Biochemist: The target is subunit IIA of a PTS sugar transporter from Atopococcus tabaci: MEQKRGSYSMKQEGHESFSIKAAVGGVMIPIEDVRDEVFSQKMVGDGFAIEPESNDIVAPVSGTLIRIAETGHAFYIQLNQHLKVMVHVGINTLMLKGEGFHTEWEAGMPVEAGETLVTVDRDMLEEKGYNPVISVVVIDNAPGTYQYVFHENGPVKAGESVALELYGTKES

The starting binder is a nanobody: QVQLQESGGGLVQPGGSLRLSCAASGDLSDFLAEGWYRQSPGKQRELVATIYEFFGTAHVYSVKGRFTISRENAKNAWYLQMNSLKPEDTGVYYCHAIGFDLQLSWGQGTQVTVSS

Here is the predicted structure of the unmutated complex.
Amino acid sequence: MEQKRGSYSMKQEGHESFSIKAAVGGVMIPIEDVRDEVFSQKMVGDGFAIEPESNDIVAPVSGTLIRIAETGHAFYIQLNQHLKVMVHVGINTLMLKGEGFHTEWEAGMPVEAGETLVTVDRDMLEEKGYNPVISVVVIDNAPGTYQYVFHENGPVKAGESVALELYGTKES
Amino acid sequence: QVQLQESGGGLVQPGGSLRLSCAASGDLSDFLAEGWYRQSPGKQRELVATIYEFFGTAHVYSVKGRFTISRENAKNAWYLQMNSLKPEDTGVYYCHAIGFDLQLSWGQGTQVTVSS
């Protein structure tokens, strides 16, 4: 399985893998550094965060958009029967009651990596005292089935930079 | 403002069982996740078990087959069944819930003591 010139990709057919990309342009940081215990203590799952340098938040992975928070600050993308990815804008931003969030998406729609989920007025958030950090969390109902490989923190481009790869492990 | 209240803690001998209950003031369908943490004396709080509403699936992290988490939607409640209890299970058990808006709620805690 390995790479010599001309060697075939030694993919294990039947084991899904996913590349989860940066949801926004900016600086990727560990999820543990988010100043909110739900994220930093991984209470809903492991993931990464981005200190944003732009306003367009994109889907980090393709899938089905199965839920959107009523106020537009959180998006849930289903990858398969075991994995969902949550994209969350800011900290405590539900308190904005939708102010500053603009989305055309509805639950049930298919989405492809790189498509804009929501456009966020970061200046307004910061002026009102909200942290605009973007958190991307894998909600995994089969722990131990996937290997998580995080890419290096630092500068990332929305929808282009790979942040986290999930590899299905062998049964048993 | 979801309020959570634990019950069912107490003193039990090693090998015994307890069932903890958490009652919520809100509808369970509004939660992303609900579950239990515990804090043993001198240790950091640790996750014991979680139910994810999306999946209807329970995960038990710390105690390998001895504990089971379940829920009862009609009563807005979830439960931790603790079997084969050991002294190291002693601690304060907190229920928690996380809404789809990521609002975190905690109960006040219930003491579990396993000793002869």

Where do they meet?

Structural biologist: All structures and outcomes here are computed predictions, with nothing measured in an assay. Numbering runs sequentially along each chain, without an antibody scheme. The target offers a hydrophobic surface formed by Val38, Phe39, Met43, Val44, Tyr76 and Ile139, alongside polar residues such as Glu37, Arg67, Lys84 and Asn141. The nanobody covers it with all three CDR loops and some framework residues.

Biochemist: The starting nanobody is our working design, and the first trial is L32Y/Y52A. Its CDR1 Leu32 touches target Val44, Tyr76 and Ile139, while CDR2 Tyr52 also meets Ile139. Is the variant likely to be stickier?

Structural biologist: No, likely less sticky. Tyr32 keeps the same partners and binder Phe55 reaches target Tyr76, but Ala52 has no lasting contact. Losing the ring at 52 may be the cost, though either mutation could be responsible.

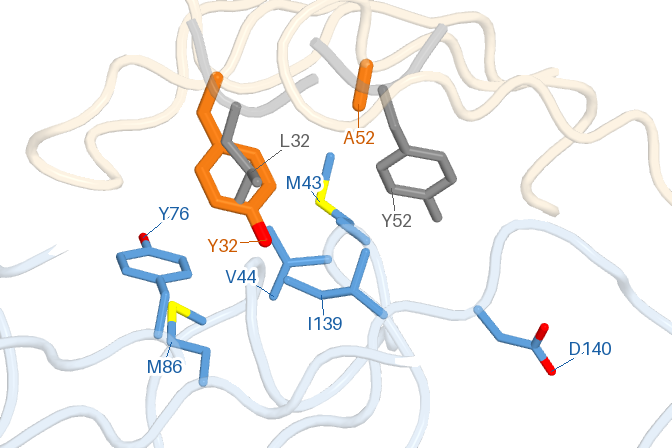
L32Y/Y52A near target Val44, Tyr76 and Ile139, with old side chains gray, new ones orange and target residues blue. These views use one predicted model apiece and draw its polar contacts as dashes; the description keeps to bonds found in a majority of the models.

Biochemist: In CDR3, Phe100 lies against target Arg67 and Tyr76, and its backbone hydrogen-bonds to that tyrosine. How does F100P change binding?

Structural biologist: It erodes predicted binding. Pro100 only grazes target His73 and Leu94, and binder Leu32 loses target Ile139. Proline has neither an aromatic face nor a backbone NH, and small gains by its neighbors apparently cannot compensate.

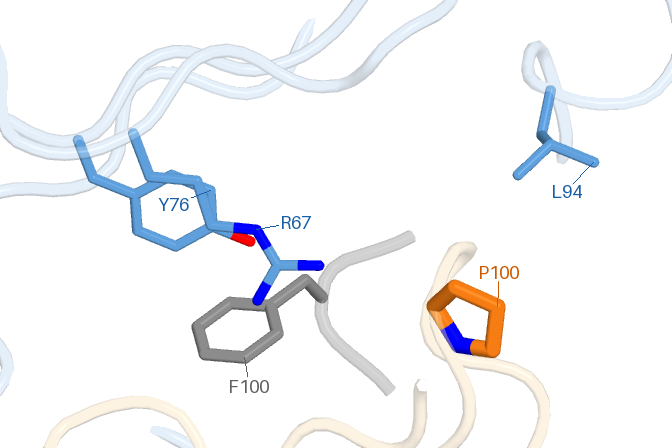
F100P with target Arg67, Tyr76 and Leu94.

Biochemist: L32H/F55Y changes Leu32 again, along with CDR2 Phe55, which rests on target Lys84 and Asn141. Does affinity improve?

Structural biologist: No, predicted affinity drops. Both positions keep their partners, His32 hydrogen-bonds to target Tyr76, and Tyr55 bonds to the target's His82 backbone. The contacts don't explain the loss, though burying polar groups may cost more than those bonds repay.

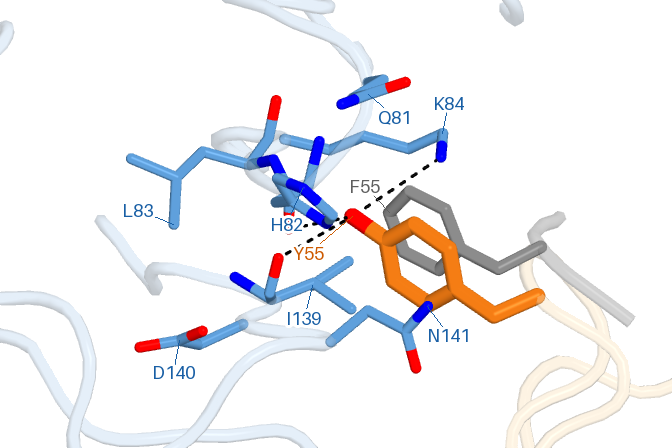
F55Y with target His82, Lys84, Ile139 and Asn141.

Biochemist: F55I/I98Y changes Phe55 and CDR3 Ile98, which nestles among target Val38, Met43 and Val44. Is it worse than the working design?

Structural biologist: Yes, it is predicted to be far worse, and it cannot be placed reliably on the target. Tyrosine may be too bulky at 98, but the ring at 55 disappears at the same time.

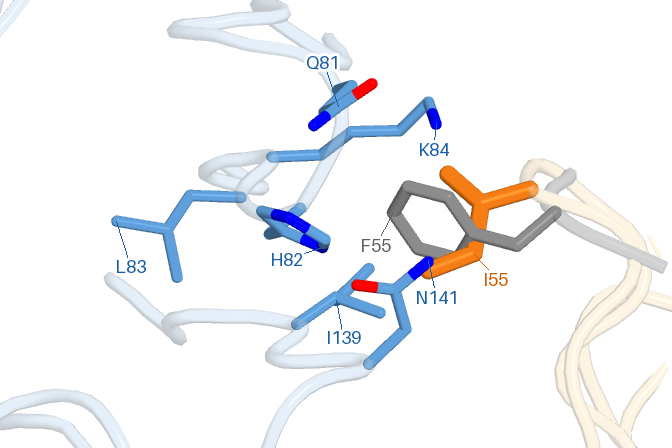
F55I laid onto the earlier design's pose, near target His82, Lys84 and Asn141.

Biochemist: Thr57 in CDR2 just brushes target Asn141. Is T57H likely to make the binder stickier?

Structural biologist: No, binding is likely about unchanged. His57 finds no steady partner, while binder Tyr61 gains a hydrogen bond to the target's Asn141 backbone. The position seems peripheral, and the working design keeps threonine.

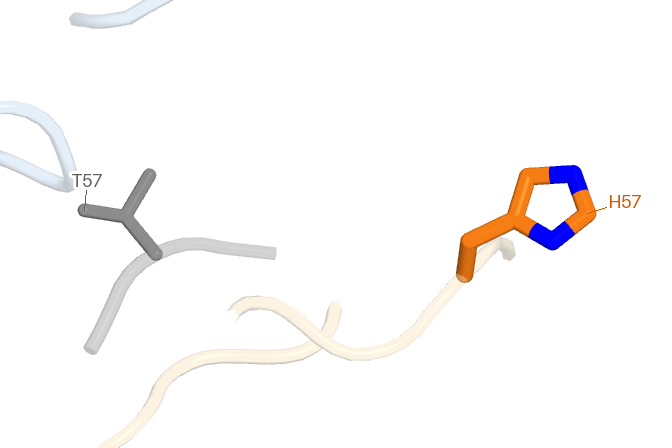
T57H, with the old binder laid onto the new pose and no target residue close enough to draw.

Biochemist: L32M/L102G alters Leu32 and CDR3 Leu102, which contacts target Phe39, Met86 and His88. What happens to binding?

Structural biologist: It weakens in the prediction. Met32 retains leucine's partners, while Gly102 merely skims target Val38 and His88. Removing the whole side chain may cost packing and loosen the loop, although methionine could share the blame.

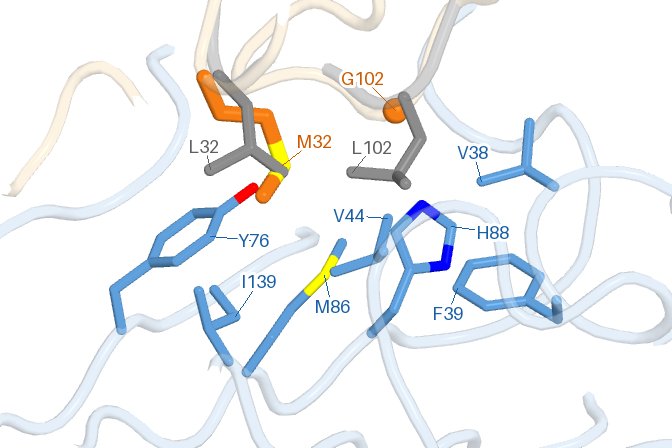
L32M/L102G with target Phe39, Val44, Tyr76, Met86 and His88.

Biochemist: Could you tell me whether I98T, replacing the isoleucine against target Val38, Met43 and Val44, improves affinity?

Structural biologist: No, computed affinity falls sharply. Thr98 keeps only Val44 of those three. This single mutation suggests that the patch needs a substantial nonpolar side chain, and threonine is both shorter and more polar.

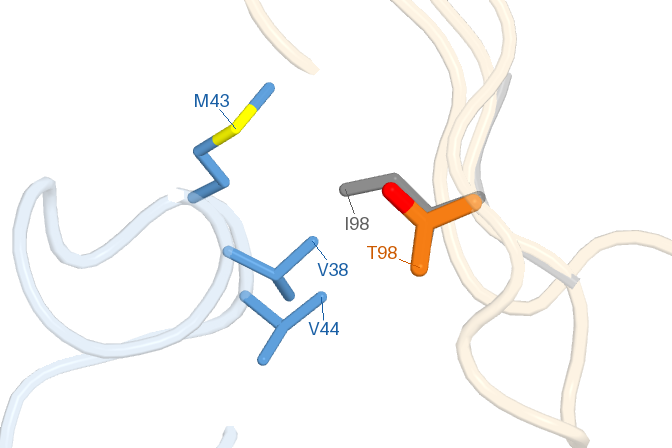
I98T with target Val38, Met43 and Val44.

Biochemist: Now F54N/D101Q. CDR2 Phe54 leans on target Ile66, Arg67 and Lys84, and CDR3 Asp101 on target Leu94. Does this variant bind worse?

Structural biologist: No, the predictions are comparable. Asn54 loses steady contact, but Gln101 touches target Ala69 and Leu94, and its backbone hydrogen-bonds to target His73. Gains in one loop may offset losses in the other. Neither mutation is kept.

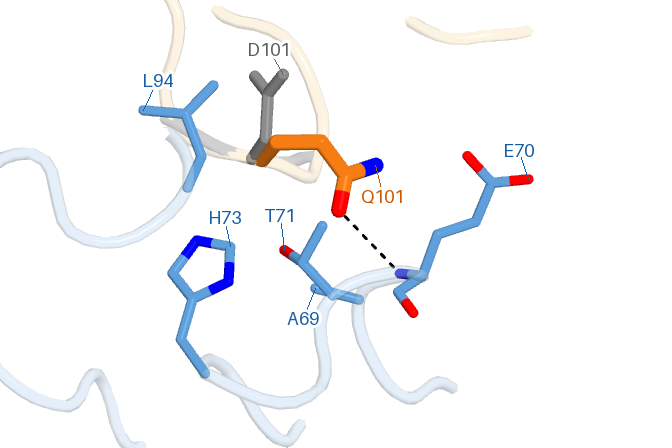
D101Q with target Ala69, His73 and Leu94.

Biochemist: In L28I/Y52F, CDR1 Leu28 starts with no stable target contact, and Tyr52 sits against target Ile139. Is the pair likely to be stickier?

Structural biologist: Yes, likely stickier, and it becomes the working design. Ile28 still has no steady partner, while Phe52 meets target Val44. Keeping the ring without its hydroxyl plausibly suits this hydrophobic surface, but an indirect effect of Ile28 remains possible.

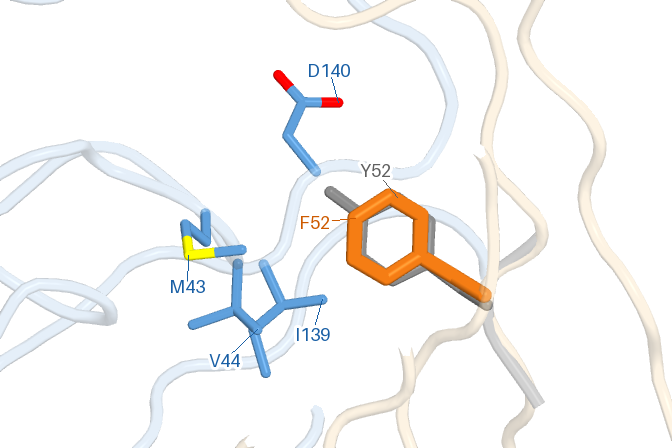
Y52F with target Met43, Val44 and Ile139.

Biochemist: CDR3 Leu104 lies across target Glu37, Val38 and Met43. Briefly, what does L104R do?

Structural biologist: It severely erodes modelled binding, leaving no trustworthy arrangement of the complex. Arginine might seem a match for the glutamate, but leucine's compact fit against the two nonpolar residues probably matters more.

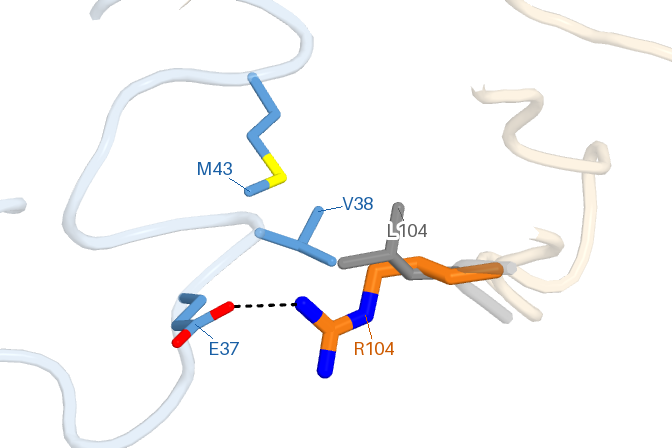
L104R with target Glu37, Val38 and Met43.

Biochemist: F100N/L102F replaces the ring against target Arg67 and Tyr76, and the leucine against target Phe39, Met86 and His88. Does affinity rise?

Structural biologist: No, predicted affinity drops steeply. Asn100 scarcely reaches target Arg67, while Phe102 contacts target Val38, Phe39 and Met86. Binder Leu32 also loses its partners, suggesting that the pair disturbs how the nanobody sits beyond CDR3.

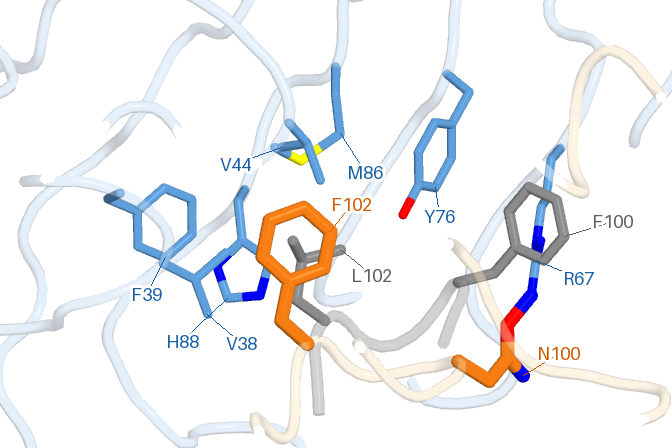
F100N/L102F with target Phe39, Arg67, Tyr76 and Met86.

Biochemist: G99T/L102A changes that same leucine and CDR3 Gly99, which has no consistent contact. Is it worse than the working design?

Structural biologist: No, it is predicted to be better, and both mutations carry forward. Thr99 lightly touches target Tyr76, and Ala102 keeps only target Phe39. Binder Asp101 trades a backbone hydrogen bond to target His73 for packing against it. These contacts don't readily explain the gain. Perhaps replacing glycine steadies the loop, but neither mutation is tested alone.

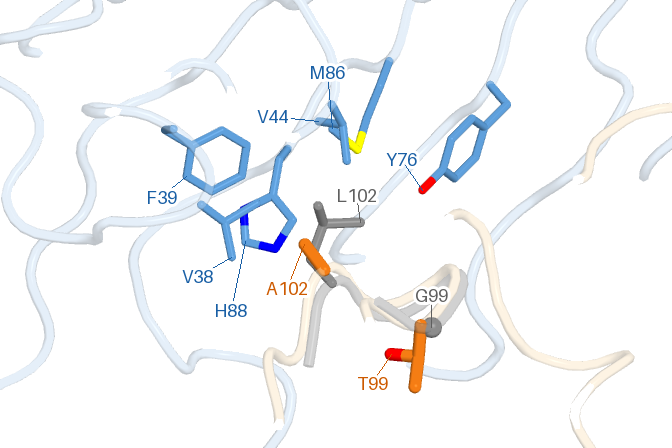
G99T/L102A with target Phe39, Tyr76, Met86 and His88.

Biochemist: Binder Phe54 now touches target Ile66, Tyr76 and Lys84, and Leu104 still covers target Glu37, Val38 and Met43. Is F54L/L104R likely to be stickier?

Structural biologist: No, likely much less sticky. Leu54 keeps those partners, and Arg104 even forms a salt bridge with target Glu37. However, framework Tyr37 and Trp106 both lose target Met43. Given the earlier L104R result, arginine is the likelier culprit, perhaps by disrupting the packing around that methionine.

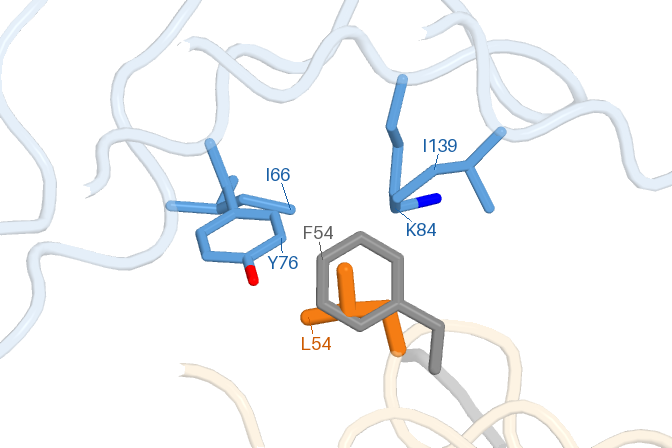
F54L with target Ile66, Tyr76, Lys84 and Ile139.

Biochemist: CDR1 Asp30 makes glancing contact with target Arg67. How does D30R affect binding?

Structural biologist: It leaves predicted binding about as is, so aspartate stays. Arg30 has no persistent contact. Tolerance of a charge reversal suggests that this position contributes little.

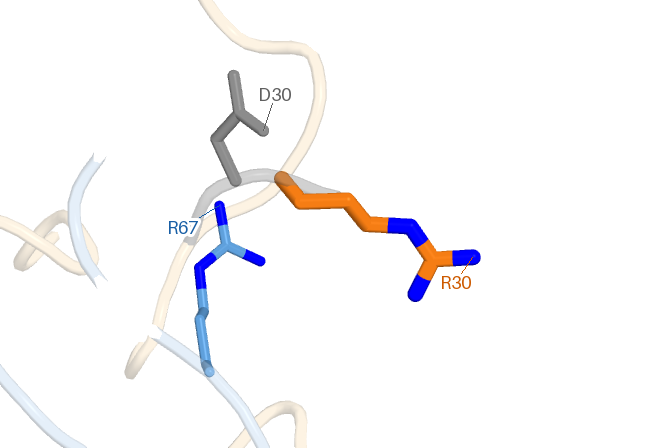
D30R with target Arg67.

Biochemist: Ala33, also in CDR1, has no steady target partner. Does A33L improve affinity?

Structural biologist: Yes, predicted affinity improves, and Leu33 joins the working design. It brushes target Met43 and Val44, and binder Phe54 gains target Arg67. Meanwhile, binder Phe52 and His96 lose target Val44 and Met43, respectively. Leucine may fill space beside the hydrophobic patch, though such light contact leaves the reason uncertain.

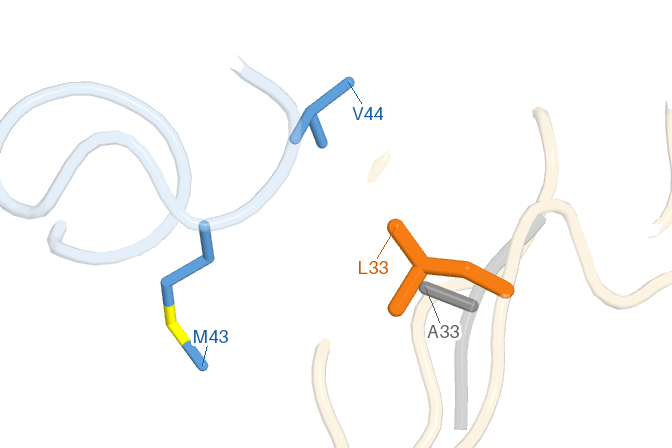
A33L with target Met43 and Val44.

Biochemist: Binder Phe55 now meets target His82, Lys84, Ile139 and Asn141, while Ile98 retains target Val38, Met43 and Val44. Is F55L/I98V worse at binding?

Structural biologist: Yes, it is expected to be worse. Leu55 keeps only Asn141 on the target and Val98 only Val38, and framework Arg45 loses a salt bridge to target Glu37. Both replacements are hydrophobic, so reduced size or altered shape is the likely problem.

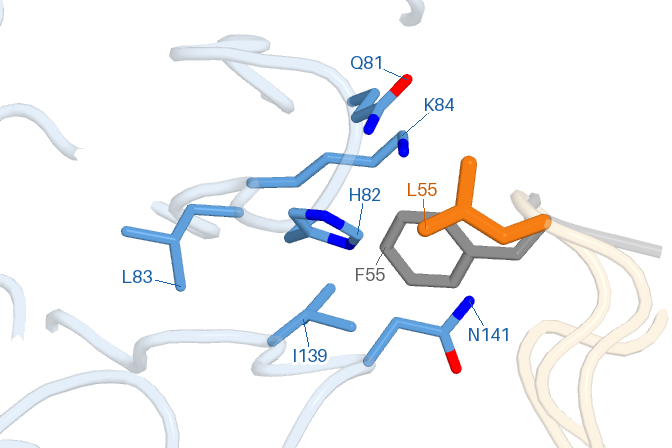
F55L with target His82, Lys84, Ile139 and Asn141.

Biochemist: Binder Phe54 currently spans target Ile66, Arg67, Tyr76, Lys84 and Ile139. Would F54L alone make it stickier?

Structural biologist: No, binding is likely much the same, and phenylalanine stays. Leu54 holds only target Lys84 and Ile139, and binder Arg45 loses its salt bridge. Neither the ring nor that bridge seems essential, which further implicates arginine in F54L/L104R.

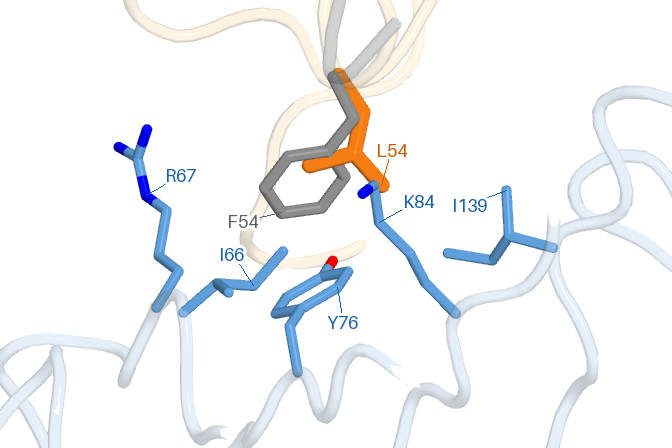
F54L with target Ile66, Arg67, Tyr76, Lys84 and Ile139.

Biochemist: I98F/A102M enlarges both the isoleucine on the target's Met43 patch and the alanine touching target Phe39. How does binding respond?

Structural biologist: Predicted binding erodes badly, with no dependable pose from which to read contacts. Crowding is plausible, since both variants with a ring at 98 fare this way, although each carries a second mutation.

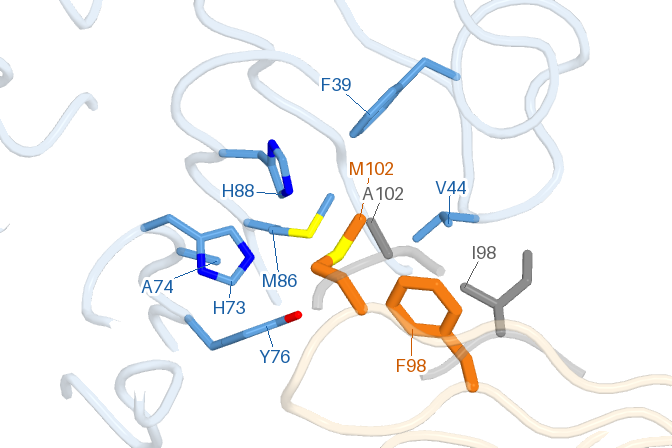
I98F/A102M with target Phe39, Val44, Tyr76 and Met86.

Biochemist: Which design comes out best overall?

Structural biologist: The one carrying L28I/A33L/Y52F/G99T/L102A, which is predicted to bind far better than the start and has a confidently modelled interface. Its sequence is: QVQLQESGGGLVQPGGSLRLSCAASGDISDFLLEGWYRQSPGKQRELVATIFEFFGTAHVYSVKGRFTISRENAKNAWYLQMNSLKPEDTGVYYCHAITFDAQLSWGQGTQVTVSS

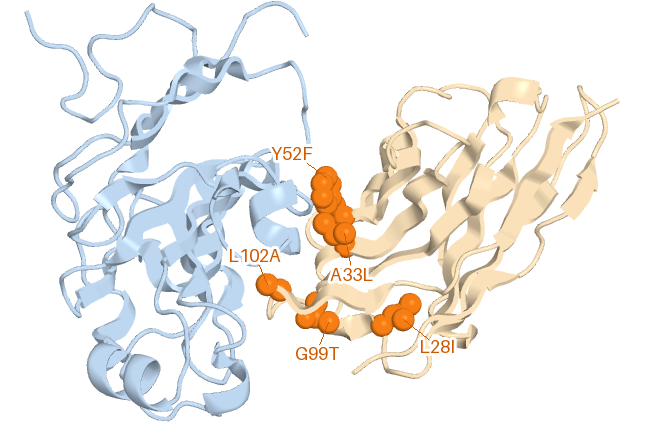
The final complex, with the target pale blue, the binder pale orange and side chains that differ from the start as orange spheres.

Biochemist: What does this target want from a binder?

Structural biologist: The predictions favor closely fitted nonpolar side chains over the target's Val38, Met43 and Val44. On the binder, that means isoleucine at 98 and leucine at 104, supported by Leu32, Leu33 and framework Tyr37 and Trp106. They also favor Phe100 against target Arg67 and Tyr76. Phenylalanines at 52 and 55, and Thr99 with a small Ala102, look preferable too, although that evidence comes from paired mutations.

Polar binder residues complete the modelled interface: Thr57 and His59 hydrogen-bond to target Asn141, Asp101 to target His73, and Gln103 to target Asn92. Binder positions 30, 54 and 57 tolerate the changes tried.

The predictions argue against arginine at 104, threonine at 98 and losing the ring at 100, and more tentatively against replacing Leu32 or putting valine or an aromatic residue at 98. A new hydrogen bond or salt bridge seems a poor trade here if it disturbs the hydrophobic fit.